The target is an anti-sigma factor antagonist from Amycolatopsis.

Target sequence: MNTPFPAVSVPAELTITTTDHEGARVLTPVGDLDAATAHVFAEALTDAVELGRPVVADLSRVEFLGCAGIRALFTAHDRAVSFTVVCDGARSLRRCLDVTGASAMVAVHPTLSRALAAAVAS

Starting nanobody, numbered sequentially along the chain: QVQLVESGGGLVQAGGSLRLSCAASGISISNYVLAWYRQDPGKQRALVARIVGGFYPKYDDSVKGRFTISRDNAKNTVHLQMNSLKPEDTAVYYCNAARRPEGISYWGQGTQVTVSS

Here is the predicted structure of the unmutated complex.
């Protein structure tokens, strides 16, 4: 027997805030970076790297980072003049970046201020 | 203490195949970006292939579809399968393990690949 309410497909949610900070473009995704949402993040990163300025991905508000999200980070790193990531060392997400090998390729900083300082200096 | 040792190079006819291997000691390859570079006489080393995390490979355009980079964590080795070899592939090939943000990089001694017509 069917449920008392109609089944509704709820799209996966990811919100991305884009800000400029001293010559760097900062992208702040909020939500999950998984197979359903990673294309939104990848497109935003592509737009940012096309500007030819440093790009910072602030993962402070990301709840889940899947393989598709990690692939988006690698693509941005390969294309950008400068690409850095913000992730606090105490977060389980940081361990994900370490065990997947992402932190061997992409610089990860614990705070936005440190990532911006590194991005501007390069 | 860290050592990367390449093997599997040699002389091969055009159209043939070779499998390069790189055995690592003193590090766990899972924590590194693994790569193969080539060096032509008088030139700087150039990236041929790299792999991060076991499934994020990148290839130079000239070798796409012909070469495959892979790793074996159990044996702590990285490989380059080289198919449909051309005389232009003749070079010294180097294994590299790196942690790029920290500026850490280890290199093997290189192995010669020679492809004859």
């Amino acid at each position: 027997m069917n449920t008392p309410f109609p089944a509704v497909s709820v799209p996966a949610e990811l919100t991305i805030t884009t800000t400029d900070h001293e010559g760097a473009r900062v992208l702040t995704p909020v939500g999950d970076l998984d197979a359903a949402t990673a294309h939104v993040f990848a497109e935003a990163l592509t737009d940012a790297v096309e500007l030819g300025r440093p790009v910072v991905a602030d993962l402070s508000r990301v709840e889940f980072l899947g393989c598709a999200g990690i692939r988006a980070l690698f693509t941005a790193h390969d294309r950008a003049v400068s690409f850095t990531v913000v992730c606090d060392g105490a977060r389980s997400l940081r361990r994900c970046l370490d065990v997947t090998g992402a932190s061997a390729m992409v610089a990860v900083h614990p705070t936005l201020s440190r990532a911006l300082a590194a991005a501007v200096a390069s | 203490q860290v050592q990367l040792v390449e093997s599997g190079g040699g002389l091969v006819q055009a159209g043939g195949s070779l499998r390069l291997s790189c055995a690592a000691s003193g590090i766990s390859i899972s924590n590194y970006v693994l790569a193969w570079y080539r060096q032509d006489p008088g030139k700087q080393r150039a990236l041929v292939a790299r792999i991060v995390g076991g499934f994020y490979p990148k290839y130079d355009d000239s070798v796409k579809g012909r070469f495959t980079i892979s790793r074996d964590n159990a044996k702590n080795t990285v490989h380059l399968q080289m198919n449909s070899l051309k005389p232009e592939d003749t070079a010294v090939y180097y294994c590299n393990a790196a942690r790029r943000p920290e500026g850490i990089s280890y290199w093997g001694q290189g192995t010669q690949v020679t492809v004859s017509s």

All structures and binding effects described here are computed, not measured.

The first candidate is Y56F/K58R/P101N. In the binder's CDR2, Tyr56 hydrogen-bonds to the backbone of target Cys67 and packs against Ile70, Arg71 and Phe74, while Lys58 grazes target Asp78. In CDR3, Pro101 lies against the target stretch from Ala104 to Ala107. Relative to the starting design, which is the initial baseline, these mutations make the predicted interaction weaker. No reliable pose emerges. Exchanging a rigid proline for polar asparagine may suit that nonpolar stretch poorly, but the three effects cannot be separated.

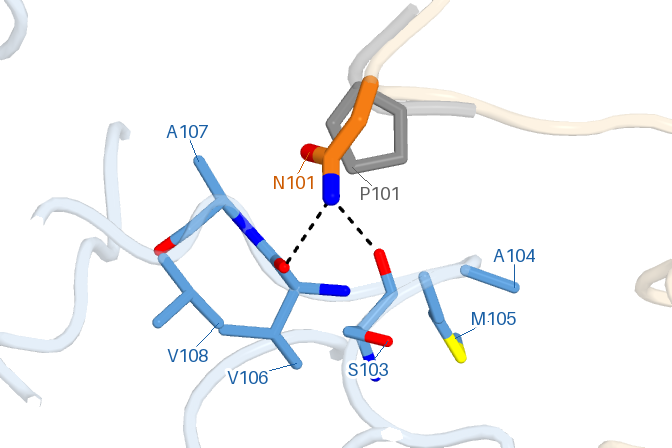
P101N beside target residues Ser103 to Val108, with the old side chain in gray, the new one in orange and the target in blue. Throughout, dashed lines are the polar contacts of just the one model drawn; the discussion ignores those that don't recur across predictions.

R99L replaces a CDR3 arginine that hydrogen-bonds to the backbone of target Ser103 and rests against Ala104. With this mutation, the binder is predicted to hold the target less firmly. Its placement becomes uncertain. Leucine offers a nonpolar surface but has no side-chain donor, so the loss of polar character may matter.

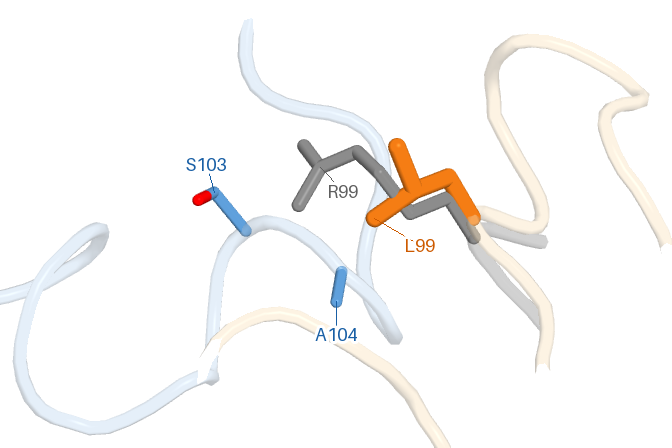
R99L beside target Ser103 and Ala104.

Y32L alters a CDR1 tyrosine that only brushes target Ala104. In its presence, predicted binding appears diminished. The complex cannot be modelled with confidence, and so slight a contact does not explain why. The ring may help support the binder's own loops.

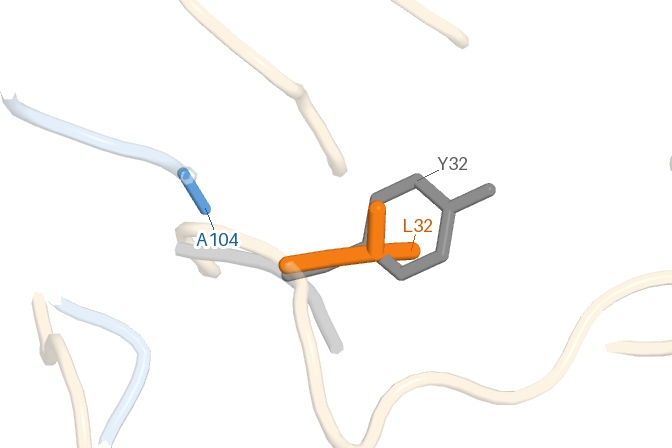
Y32L near target Ala104.

G53S adds a side chain to a CDR2 glycine in marginal contact with target Thr100. This mutation is expected to weaken the complex. No dependable pose results. Glycine needs little room and permits backbone angles that other residues resist, and either property could be important here.

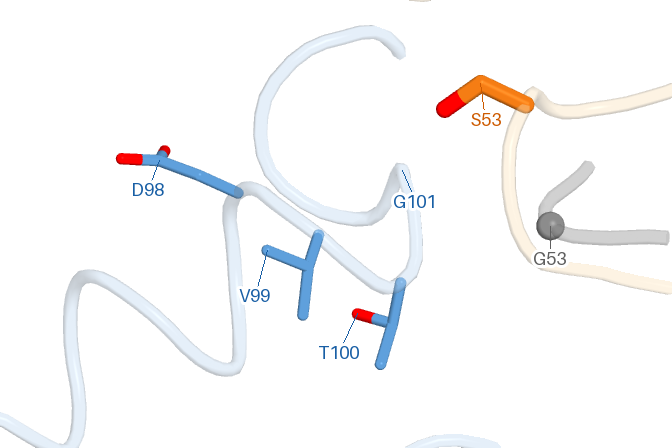
G53S beside target Asp98, Val99, Thr100 and Gly101.

The next candidate is V33I/Y56F/E102R. Binder Val33, in CDR1, packs against target Ala104 and Met105; Tyr56 lies on the helical surface from Cys67 to Phe74; and Glu102, in CDR3, grazes target Ser103. Applied to this binder, the combination is predicted to be detrimental. The binding mode is unresolved. Added bulk at position 33 or the charge reversal at 102 could be responsible, but no mutation is isolated.

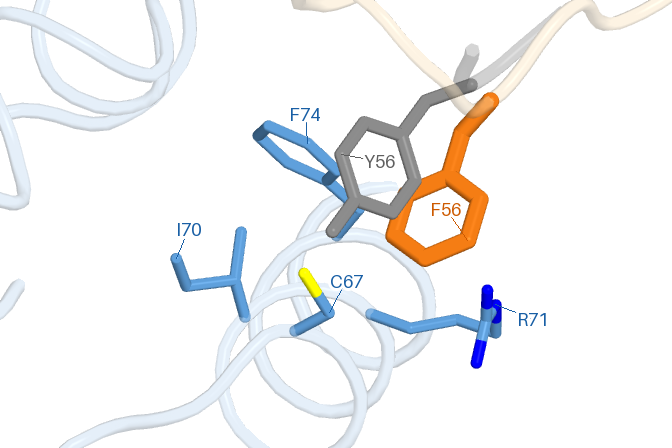
Y56F overlaid on the baseline pose, with target Cys67, Ile70, Arg71 and Phe74.

F55L/Y56F/A98P changes both neighboring CDR2 aromatics, including Phe55, which rests on target Cys67. It also replaces Ala98, a CDR3 residue at the fringe of target Ala104. The model suggests that this set hinders recognition of the target. It yields no trustworthy pose. Proline removes a backbone NH and could distort the base of CDR3, although the other mutations may contribute.

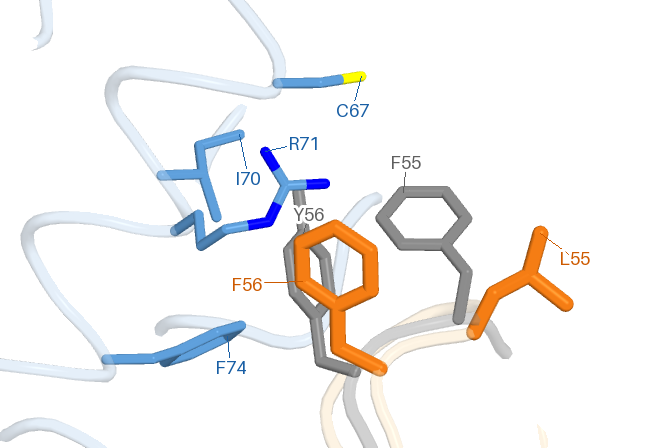
F55L and Y56F overlaid on the baseline pose, with target Cys67, Ile70, Arg71 and Phe74.

N31K/A98V/R99F alters three binder residues near target Ala104. Asn31 in CDR1 and Ala98 scarcely reach it, whereas Arg99 packs against it and bonds to the Ser103 backbone. Relative to the baseline, the predicted interaction is weaker. The binder has no well-defined position. As with R99L, a nonpolar residue replaces the arginine, but the accompanying mutations prevent firm attribution.

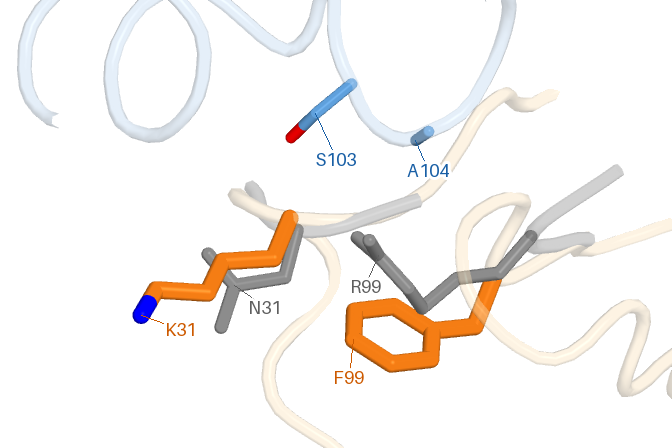
N31K and R99F overlaid on the baseline pose, with target Ser103 and Ala104.

R100F replaces a CDR3 arginine that packs against target Met105 and forms a backbone-to-backbone hydrogen bond with Ala104. With this mutation, the binder is predicted to hold the target more firmly. Phe100 retains both interactions and adds packing against target His77, while binder Tyr56 now packs against Cys67. A main-chain bond can survive a change of side chain, and a flat, nonpolar ring probably fits beside histidine and methionine better than a flexible, charged arginine. R100F becomes the baseline.

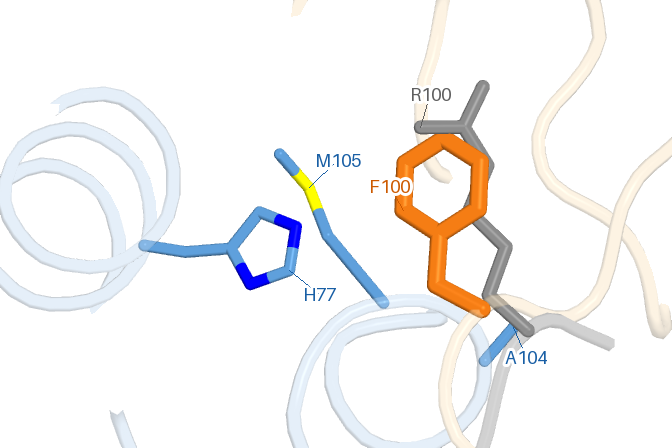
R100F with target His77, Ala104 and Met105.

A98S adds a hydroxyl to the binder alanine that lightly touches target Ala104. In its presence, predicted binding appears greatly diminished relative to the new baseline. No credible pose remains, and the contacts offer no explanation. Since proline and valine also appeared in weaker candidates, alanine may suit the local structure of CDR3.

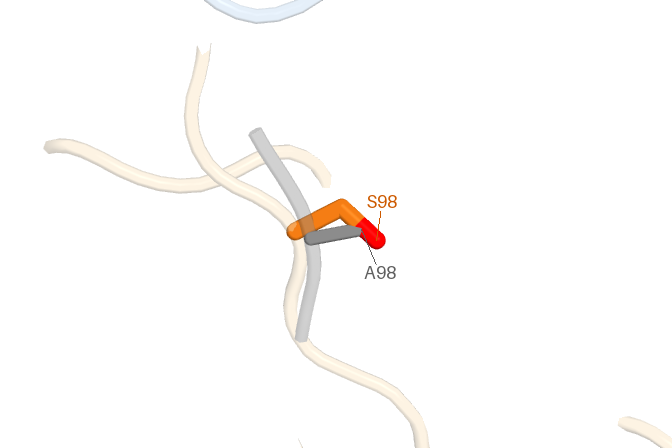
A98S overlaid on the baseline pose, with no target residue close enough to be drawn.

V52Y/Y56E/P101V changes three packing residues. Binder Val52, in CDR2, meets target Phe74 and Gly101; Tyr56 covers Cys67, Ile70, Arg71 and Phe74; and Pro101 contacts Ala104 to Ala107. These mutations are expected to weaken the complex severely. The pose becomes unreliable. Tyrosine may crowd the space that valine fills, and glutamate puts a charge on a largely nonpolar patch, though their shares of the loss are unknown.

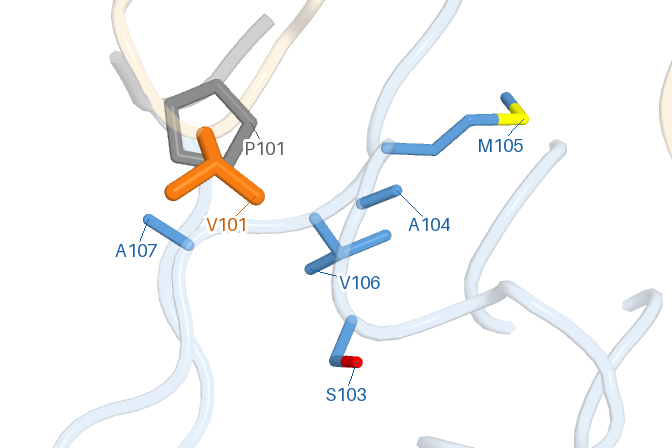
P101V beside target residues Ser103 to Ala107.

N31T exchanges one small polar residue for another in CDR1, where Asn31 makes only glancing contact with target Ala104. Applied alone to this baseline, it is predicted to be strongly detrimental. The model cannot place the binder confidently, and the contacts do not account for so large an effect.

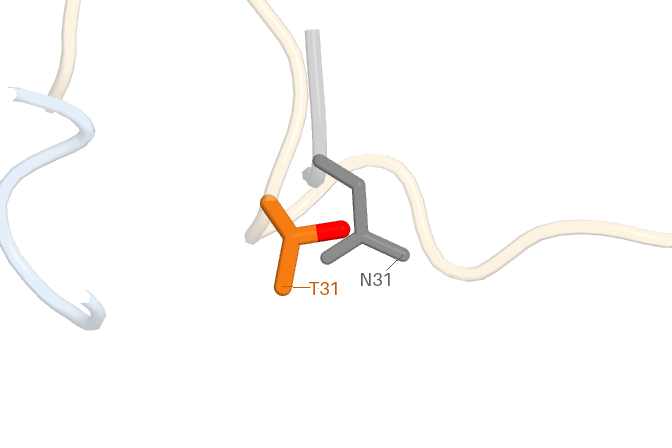
N31T, with no target residue close enough to be drawn.

G53N returns to the CDR2 glycine, which in this baseline skims target Thr100 and Gly101. The model suggests that the mutation greatly hinders recognition. Again there is no secure pose. Asparagine tolerates unusual backbone angles better than most residues, so lack of room is a plausible cause.

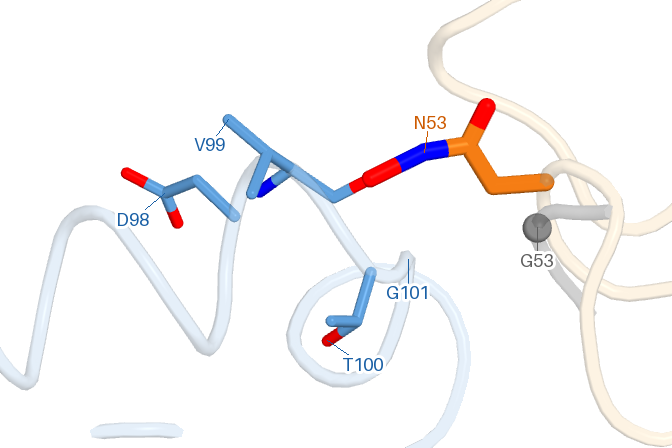
G53N beside target Asp98, Val99, Thr100 and Gly101.

Y56Q/F100Y/P101A alters the binder's ring on the Cys67 to Phe74 surface, its ring against His77 and Met105, and its proline along Ala104 to Ala107. Relative to the baseline, the predicted interaction is far weaker. The arrangement of the partners is uncertain. Glutamine gives up aromatic packing and alanine reduces both surface and rigidity, so the added hydroxyl at position 100 cannot be judged separately.

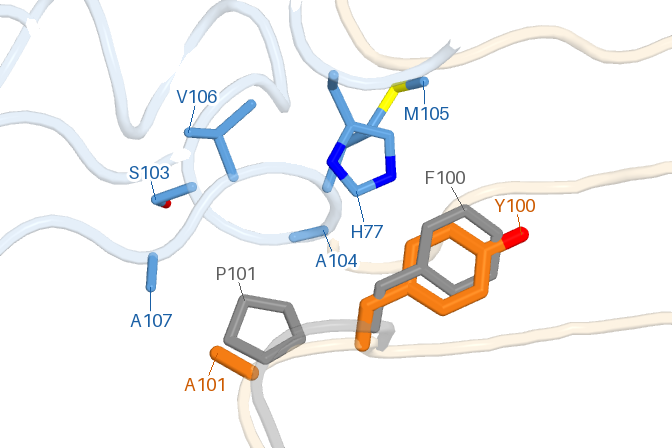
F100Y and P101A overlaid on the baseline pose, with target His77 and Ser103 to Ala107.

G53Q puts a longer amide side chain on the glycine next to target Thr100 and Gly101. With it, the binder is predicted to hold the target much less firmly. No convincing pose is found. Serine, asparagine and glutamine have each lowered predicted binding, which suggests that this position needs glycine's small size or backbone freedom.

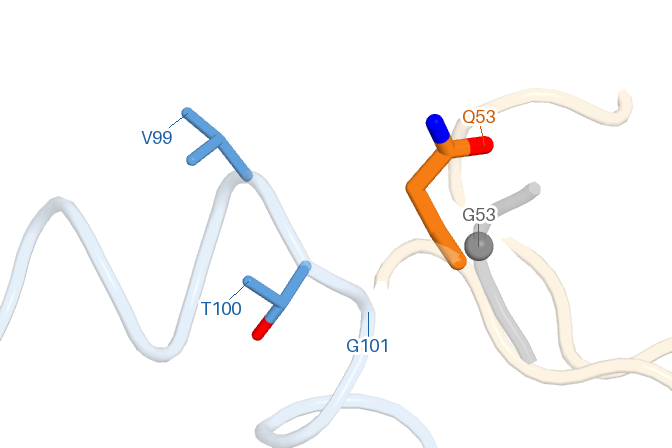
G53Q overlaid on the baseline pose, with target Val99, Thr100 and Gly101.

The next candidate is R50W/F55R/R99Q. Binder Arg50, in CDR2, forms a salt bridge with target Asp78 and packs against Met105. Phe55 now only grazes target Arg71, and Arg99 retains its contacts with Ser103 and Ala104. In the presence of these mutations, predicted binding appears sharply diminished. The complex is poorly defined. Tryptophan cannot form the salt bridge, and Arg55 would bring a positive charge near target Arg71. Either could contribute, as could the loss of Arg99.

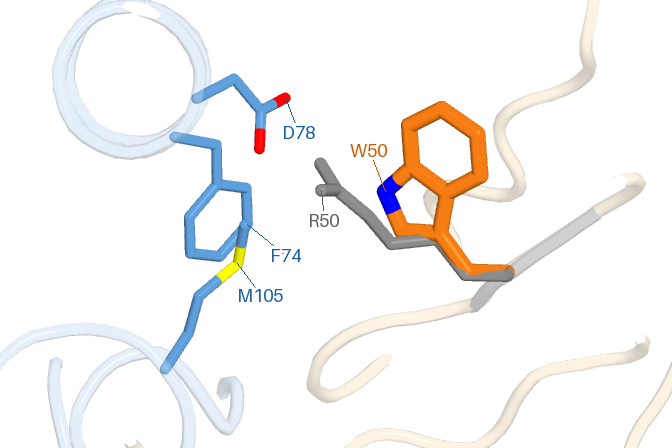
R50W overlaid on the baseline pose, with target Phe74, Asp78 and Met105.

N31T/Y56F/S105N combines mutations in all three loops. Binder Asn31 grazes target Ala104, Tyr56 packs against Cys67, Ile70, Arg71 and Phe74, and Ser105 in CDR3 has no persistent target contact. This combination is expected to strengthen the complex greatly. Thr31 remains peripheral, Phe56 keeps the same packing partners, and Asn105 still makes no lasting contact, so the contacts do not explain the gain. Tyr56 had already stopped showing its hydrogen bond after R100F, which may make the hydroxyl dispensable. Yet Y56F appeared in three weaker candidates and N31T alone was strongly unfavorable, so credit belongs to the set in this background. It becomes the baseline.

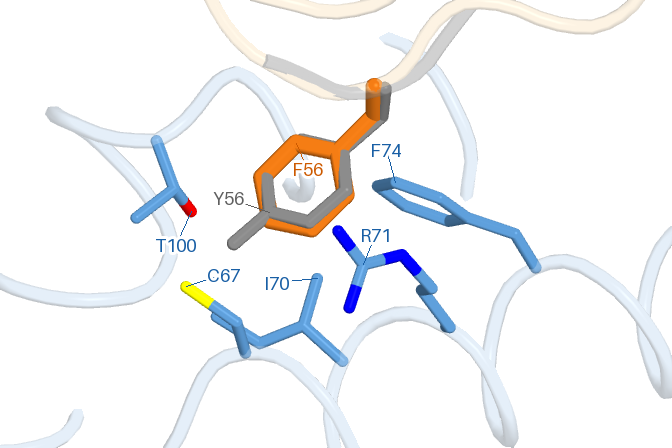
Y56F with target Cys67, Ile70, Arg71, Phe74 and Thr100.

F56S replaces the binder ring that covers target Cys67, Ile70, Arg71 and Phe74. Applied to this baseline, the mutation is predicted to be highly detrimental. A reliable pose is no longer obtained. Serine is probably too small and polar to cover this helical surface. This single mutation supports the need for a ring already suggested by the glutamate and glutamine candidates.

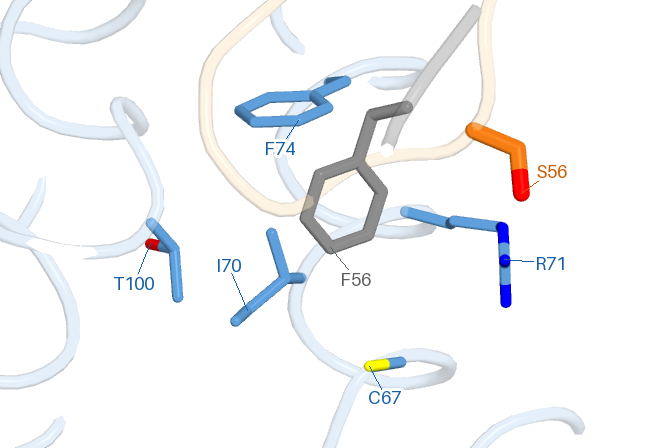
F56S overlaid on the baseline pose, with target Cys67, Ile70, Arg71, Phe74 and Thr100.

The best design overall carries N31T/Y56F/R100F/S105N. It is predicted to bind far better than the starting nanobody, and its interface is modelled with confidence.

Final sequence: QVQLVESGGGLVQAGGSLRLSCAASGISISTYVLAWYRQDPGKQRALVARIVGGFFPKYDDSVKGRFTISRDNAKNTVHLQMNSLKPEDTAVYYCNAARFPEGINYWGQGTQVTVSS

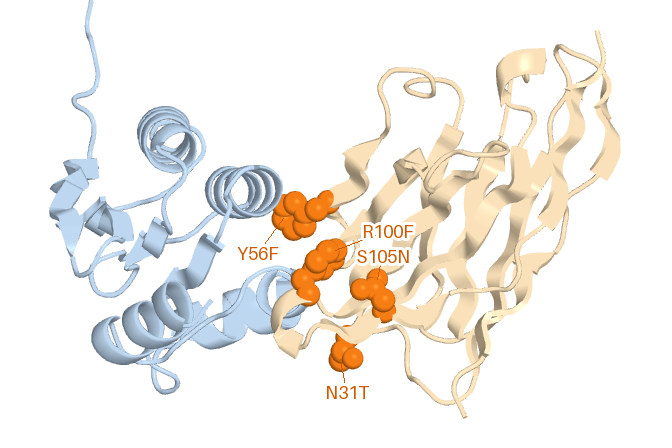
The whole final complex, with the target in pale blue, the binder in pale orange and the side chains that differ from the start as orange spheres.

For this target, the predictions favor nonpolar packing over two neighboring surfaces. The helical face formed by target Cys67, Ile70, Arg71 and Phe74 calls for an aromatic ring at binder position 56, with compact Val52 meeting Phe74, Gly101 and Met105. Around target Ala104 and Met105, the favored binder residues are Val33, Pro101, which extends to Val106 and Ala107, and Phe100, which reaches His77 and keeps the backbone hydrogen bond to Ala104. Phenylalanine at 100 is the only gain traced to a single mutation.

Target Asp78 is matched by positive side chains, forming salt bridges with binder Arg50 and Lys58 in the final model, although neither was mutated alone. Arginine is also favored at binder position 99, where it packs against Ala104 but no longer shows the bond to Ser103, so its advantage may go beyond that bond.

The predictions argue against small or nonaromatic polar residues at position 56, added side chains at Gly53, and replacing Ala98 or Tyr32, despite the light contacts of those last three. Thr31 and Asn105 are supported only together with Phe56 in the Phe100 background, and are best kept as a set.